Designing a small helical binder for the UBX domain of FAF2

A phenylalanine near the end of a short helix marked this site, with an aspartate one turn before it and a loop bearing lysine and glutamate just beyond. The target was the UBX domain of human FAS-associated factor 2 (FAF2), and the starting design was a 94-residue minibinder. Every structure and binding effect described here was predicted by computation, not measured.

Target sequence: DDPESVKIIFKLPNDSRVERRFHFSQSLTVIHDFLFSLKESPEKFQIEANFPRRVLPCIPSEEWPNPPTLQEAGLSHTEVLFV

Starting binder: MEEMKKEFKEIKKKAEKEEKVVNKYKKKGPKGKYPKELEELYNRIDILFEAANALFLILLDNYKTEEAKKLKKEIKTFFSKVKKMLRLVEEWMQ

Predicted structure:
């Protein structure tokens, strides 16, 4: 019911999946942080969306010192992301 | 927030104790040896990871304060260290 709510389904490399709700106003860094909190996560990983296939800028970098929000990244209310 | 900082400090203190135990086993060449002891060590470290993770997930929903961001960063550093220890002990248990 929350219009700011985004359900993200993460497809992990070991064929498992996890789900978590986020808010459109949150920075993409929360996605990286959540995945980093998983015991199985490697130190480094990429997060990809489809349509178009793209790597999401979830970590601050020279090109993206302040990663965008989920809204600015164009995520849908239900989104599948690949790790 | 002060309660969370205090709780995390205690988790770090306990993890430092377990790190010393990991280092002692490392010197012994423990692979394939000490299965009960290594399982207990893994479980003690895992409990500390899960306690820190509970704090981290609470902080994940609160990005407004610099204090929360600082603590989150400290816990991320802790995760890197503890995950490495868990993987190492797990490897020894194989």
């Amino acid at each position: 019911d929350d219009p700011e709510s985004v359900k993200i389904i993460f497809k992990l490399p070991n064929d498992s999946r996890v789900e978590r709700r986020f808010h459109f106003s949150q920075s993409l860094t929360v996605i990286h942080d959540f995945l980093f909190s998983l015991k199985e996560s490697p130190e480094k990983f990429q997060i990809e969306a489809n349509f178009p296939r793209r790597v999401l800028p979830c970590i601050p970098s020279e090109e993206w010192p302040n990663p965008p929000t989920l809204q600015e990244a164009g995520l849908s209310h239900t989104e599948v992301l690949f790790v | 927030m002060e309660e969370m900082k205090k709780e995390f400090k205690e988790i770090k203190k306990k993890a430092e104790k377990e790190e010393k135990v990991v280092n002692k086993y490392k010197k012994k060449g423990p692979k394939g040896k000490y299965p009960k002891e290594l399982e207990e060590l893994y479980n003690r470290i895992d409990i500390l990871f899960e306690a820190a993770n509970a704090l981290f997930l609470i902080l994940l929903d609160n990005y407004k304060t610099e204090e929360a961001k600082k603590l989150k960063k400290e816990i991320k550093t802790f995760f890197s260290k503890v995950k490495k220890m868990l993987r190492l002990v797990e490897e020894w248990m194989q």

The binder's second helix laid Phe56 and Leu60 against the target helix and met target Lys39 with Asp46 and Phe49. Its third helix brought Lys76, Phe79 and Lys83 around the target's phenylalanine, Phe36. Each trial mutated the incumbent, meaning the best design so far.

Trial 1 combined Gly29Lys, in a loop away from the interface, with Asn53His, where the second-helix asparagine only grazed target Ser37. Against the starting design, the variant ranked slightly higher for predicted binding and became the incumbent. His53 packed against Ser37 and hydrogen-bonded to it, while Lys29 made no lasting contact. The histidine was the likelier contributor, although neither mutation was tested alone.

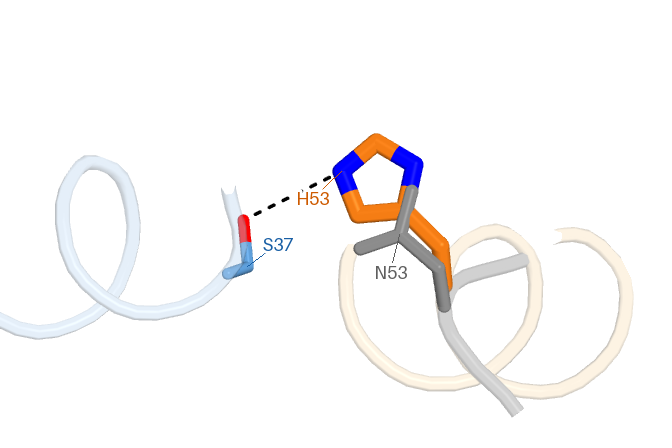
Asn53His beside target Ser37, with the old side chain in gray, the new one in orange and the target in blue. Only one of the repeated predictions is pictured each time, with dashes for its possible hydrogen bonds; the text follows the consensus of the predictions, so the two can differ.

Trial 2 made Asp61Gln, replacing a second-helix aspartate that formed a salt bridge with target Arg20. The mutation made little difference to predicted complex formation and was dropped. Gln61 scarcely reached Arg20, but binder Tyr63 and the backbone of Leu60 gained hydrogen bonds to target Gln26, which may have offset the lost charge pair.

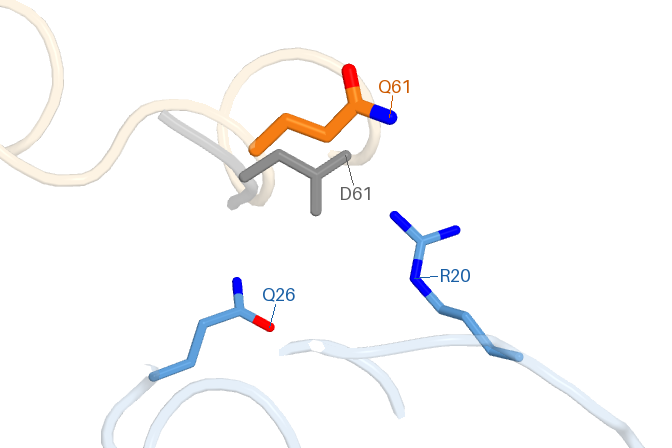
Asp61Gln with target Arg20 and Gln26.

Trial 3 made Lys83Arg in the third helix. The lysine had rested against target Lys39 and hydrogen-bonded to Ser41 and the backbone of Phe36. Under this mutation, modelled binding was better, and the arginine was kept. Arg83 hydrogen-bonded to the target backbone at Phe36, Leu38 and Ser41 and formed a salt bridge with Glu43. Its broad guanidinium group can donate hydrogen bonds over a wider span than a lysine amine, which probably suited the carbonyls exposed where the target helix ended.

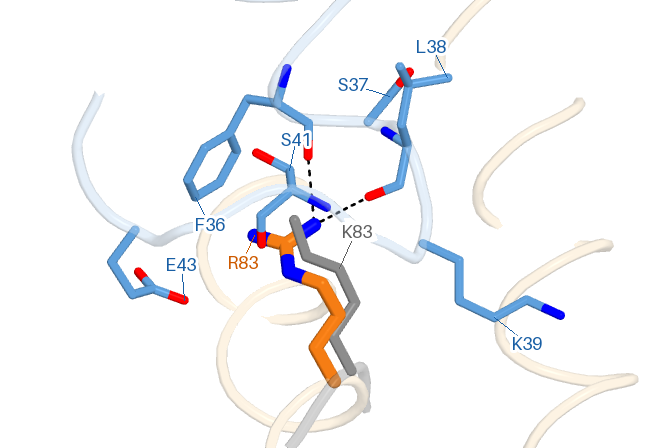
Lys83Arg with target Phe36, Ser37, Leu38, Lys39, Ser41 and Glu43.

Trial 4 made Phe79Lys, replacing a third-helix ring that lay against target Phe36 and Ser37. When it was introduced, predicted binding declined sharply, and the incumbent stood. The complex could not be modelled reliably, so no new contacts could be read. Plausibly, the mutation removed nonpolar packing and put a charge where it could not easily stay hydrated.

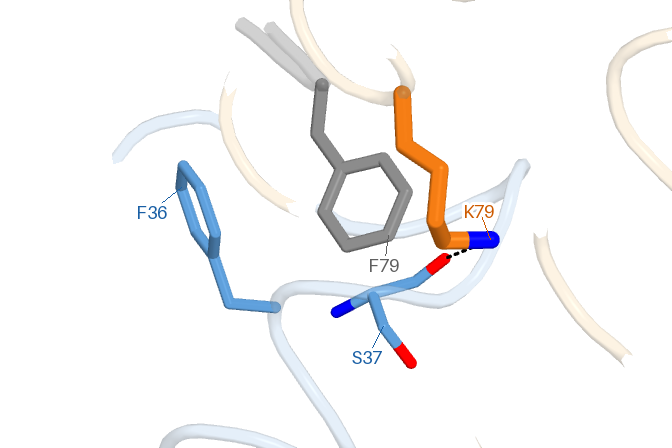
Phe79Lys with target Phe36 and Ser37.

Trial 5 made Lys72Met in the third helix. This lysine had formed a salt bridge with target Asp33 in the starting design but only brushed it in the incumbent. Computed affinity showed an improvement, and the methionine was carried forward. Met72 also only brushed Asp33, and binder Arg87 lost a hydrogen bond to the backbone of target Glu40. The contacts did not explain the gain.

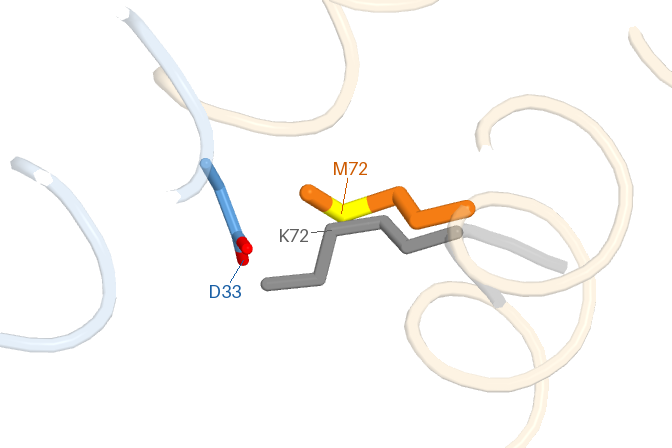
Lys72Met with target Asp33.

Trial 6 paired His53Thr with Ser80Arg. The histidine had hydrogen-bonded to target Ser37, and the third-helix serine to target Glu43. Benchmarked against the incumbent, the variant ranked about equally for predicted binding and was set aside. Arg80 packed against target Phe36 and formed a salt bridge with Glu43, but the shorter Thr53 hardly reached Ser37. Other contacts also lapsed, including a salt bridge from binder Glu50 to target Lys39, so gains and losses may have cancelled.

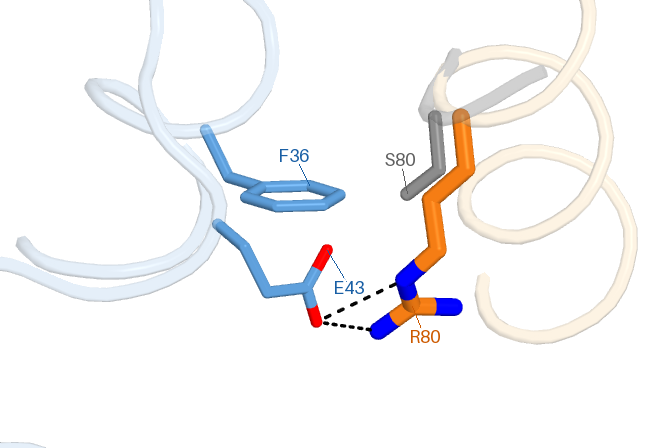
Ser80Arg with target Phe36 and Glu43.

Trial 7 combined Phe49Tyr with the reversal Met72Lys. The phenylalanine had packed against target Leu38 and Lys39, while the methionine lay at the edge of Asp33. There was no clear consequence for modelled complex formation, and neither mutation was kept. Tyr49 hydrogen-bonded to the target backbone at Ser37 and Leu38, and Lys72 stayed marginal. Since methionine had earlier outranked lysine, the tyrosine may have compensated for the reversal, but it was never tested alone.

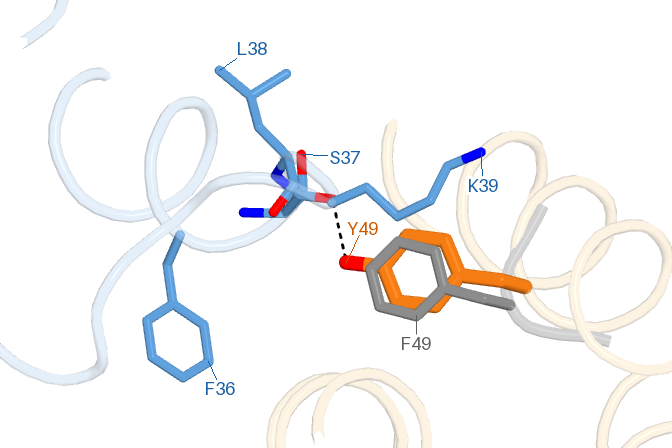
Phe49Tyr with target Phe36, Ser37, Leu38 and Lys39.

Trial 8 made Ser80Val, removing the hydroxyl that bonded to target Glu43. Under this mutation, predicted binding was essentially unaffected, and the serine stayed. Val80 packed against target Phe36, but binder Phe79 lost its contact with that residue, and Arg83 lost its bond to the backbone of target Ser41. The new packing seemed to replace existing contacts without adding to them.

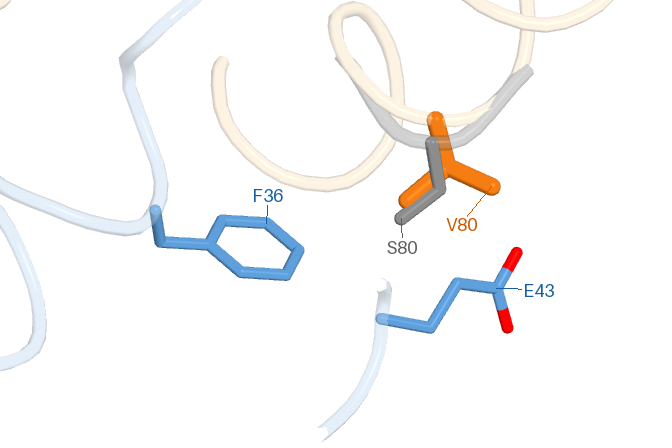
Ser80Val with target Phe36 and Glu43.

Trial 9 joined His53Tyr to Arg83Thr. The histidine had engaged target Ser37, and the arginine had held the target's backbone and Glu43. When the pair was introduced, predicted binding declined steeply, and both were discarded. No trustworthy arrangement of the complex emerged. Threonine was probably too short to replace the arginine's hydrogen bonds, though the bulkier tyrosine could have shared the blame.

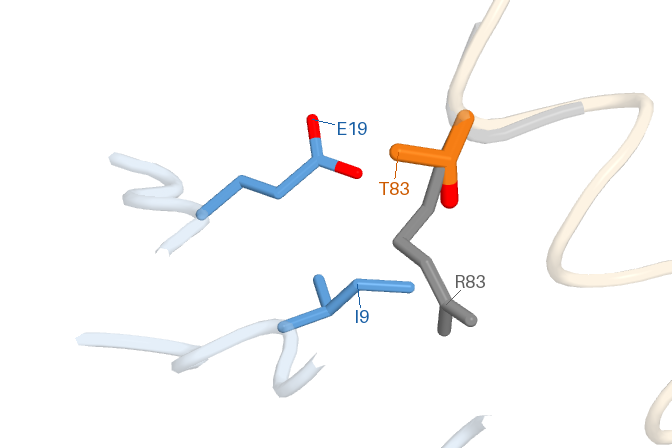
Arg83Thr, with the old binder superimposed on the new pose and target Ile9 and Glu19 drawn.

Trial 10 made Lys76Ile. This third-helix lysine had packed against target Asp33 and Phe36 and formed a salt bridge with the aspartate. Computed affinity showed a large decline, so the lysine remained. Ile76 still packed against both residues but could not pair with the charge, and binder Arg83 lost its salt bridge to target Glu43. Nonpolar contact alone was apparently insufficient beside a carboxylate.

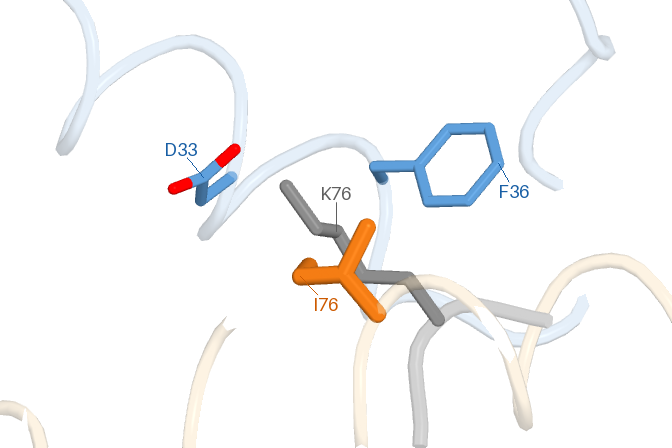
Lys76Ile with target Asp33 and Phe36.

Trial 11 made Arg83Tyr, changing only the arginine that linked the target's helix end and loop. Compared with the incumbent, the variant ranked far lower for predicted binding and was rejected. The binder could not be placed with confidence. With position 83 isolated, the result suggested that a large side chain with a hydroxyl could not substitute for a flexible, positively charged hydrogen-bond donor.

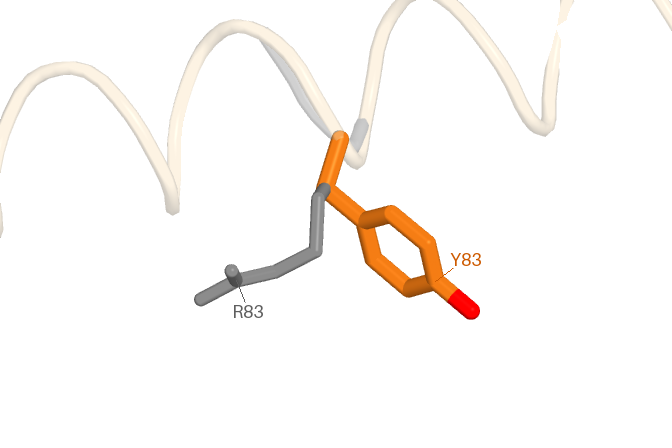
Arg83Tyr, with the old binder superimposed on the new pose and no target residue near enough to draw.

Trial 12 brought together Glu39Gln, Phe49Arg and His53Gln, all in the second helix. Binder Glu39 had no lasting target contact, Phe49 lay against target Leu38 and Lys39, and His53 bonded to target Ser37. The consequence for predicted complex formation was a slight gain, and all three were adopted. Gln39 stayed off the interface, Gln53 hydrogen-bonded to the backbone of Ser37, and Arg49 packed against target Lys39 despite their like charges. That lysine gained a hydrogen bond from binder Tyr42 but lost contact with Leu86 and its salt bridge with Glu50. No single mutation could be credited in so mixed an exchange.

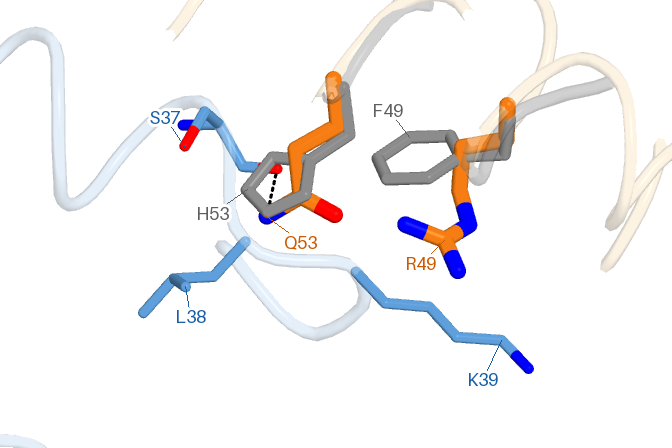
Phe49Arg and His53Gln with target Ser37, Leu38 and Lys39.

Trial 13 made Glu10Lys at a first-helix position with no persistent target contact. Under this charge reversal, modelled binding was about the same, and the glutamate was retained. Lys10 likewise found no partner on the target, presumably because it lay too far away.

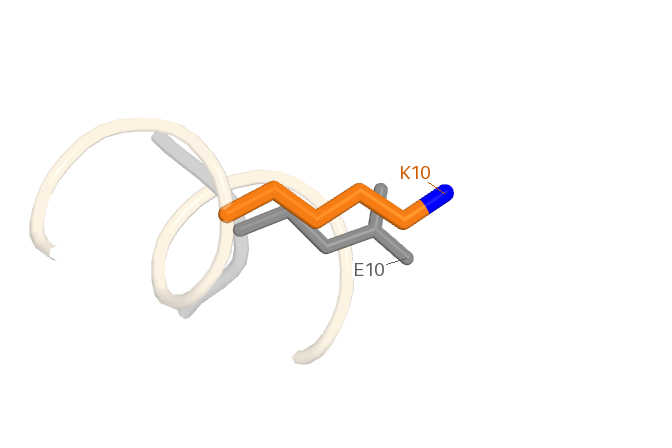
Glu10Lys, with no target residue near enough to draw.

Trial 14 combined Lys64His, Phe78Trp and Leu88Glu. The lysine, in a loop, had grazed target Ser25, while the other two sat in the third helix without stable target contacts. When these were introduced, predicted binding declined slightly, and none was kept. No new side chain engaged the target steadily. Binder Leu57 lost its packing against target Phe34, while Arg87 regained a bond to the backbone of target Ser41. A small shift of the helices was possible, but the cause was unresolved.

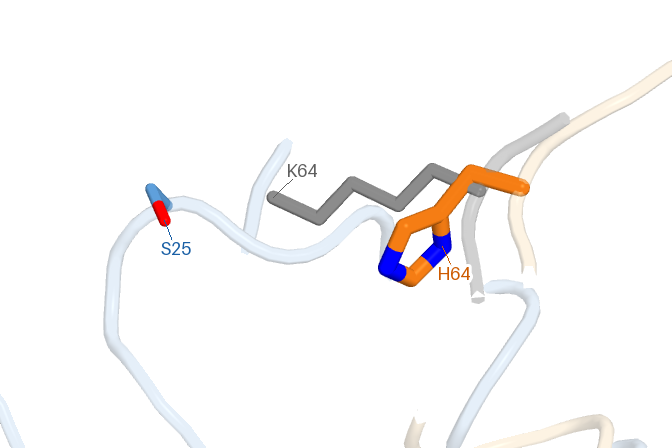
Lys64His with target Ser25.

Trial 15 made Lys76Asp, reversing the charge of the residue that paired with target Asp33 and leaned on Phe36. Expected affinity showed a large decline from the incumbent, which was retained. No dependable model of the complex resulted. Repulsion between the aspartates was a likely factor, and this result and the isoleucine one both pointed to a need for positive charge here.

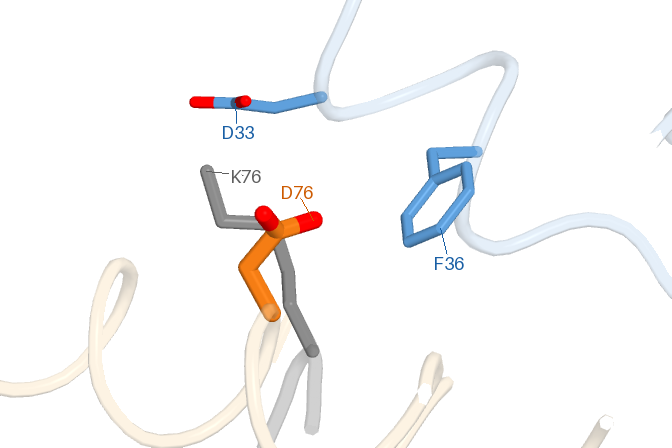
Lys76Asp with target Asp33 and Phe36.

The best design overall came from trial 12 and ranked far above the start for predicted binding, with a confidently modelled interface. Relative to the start, it carried Gly29Lys, Glu39Gln, Phe49Arg, Asn53Gln, Lys72Met and Lys83Arg.

Final binder: MEEMKKEFKEIKKKAEKEEKVVNKYKKKKPKGKYPKELQELYNRIDILREAAQALFLILLDNYKTEEAKKLMKEIKTFFSKVRKMLRLVEEWMQ

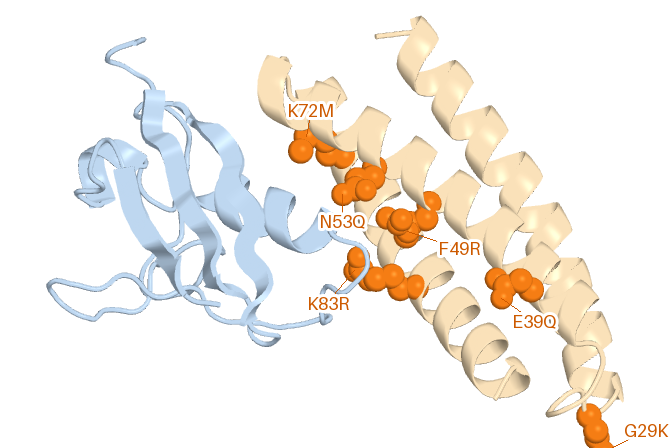
The whole final complex, with the target in pale blue, the binder in pale orange and side chains that differ from the start as orange spheres.

The predictions favored a binder anchored by its third helix: lysine at 76 to pair with target Asp33, phenylalanine at 79 to cover target Phe36 and Ser37, and arginine at 83 to bond with the target's exposed backbone and Glu43. They also preferred methionine to lysine at 72, for unclear reasons, and more tentatively histidine or glutamine at 53 to reach target Ser37. Binder Asp46 paired with target Lys39, and Phe56, Leu57 and Leu60 covered the target helix, but none of these was mutated. Binder positions 49, 61 and 80 appeared more tolerant. The changes to avoid, by these predictions, were removing or reversing the charge at 76, putting lysine in place of the ring at 79, and trading the arginine at 83 for tyrosine or, probably, a short side chain such as threonine.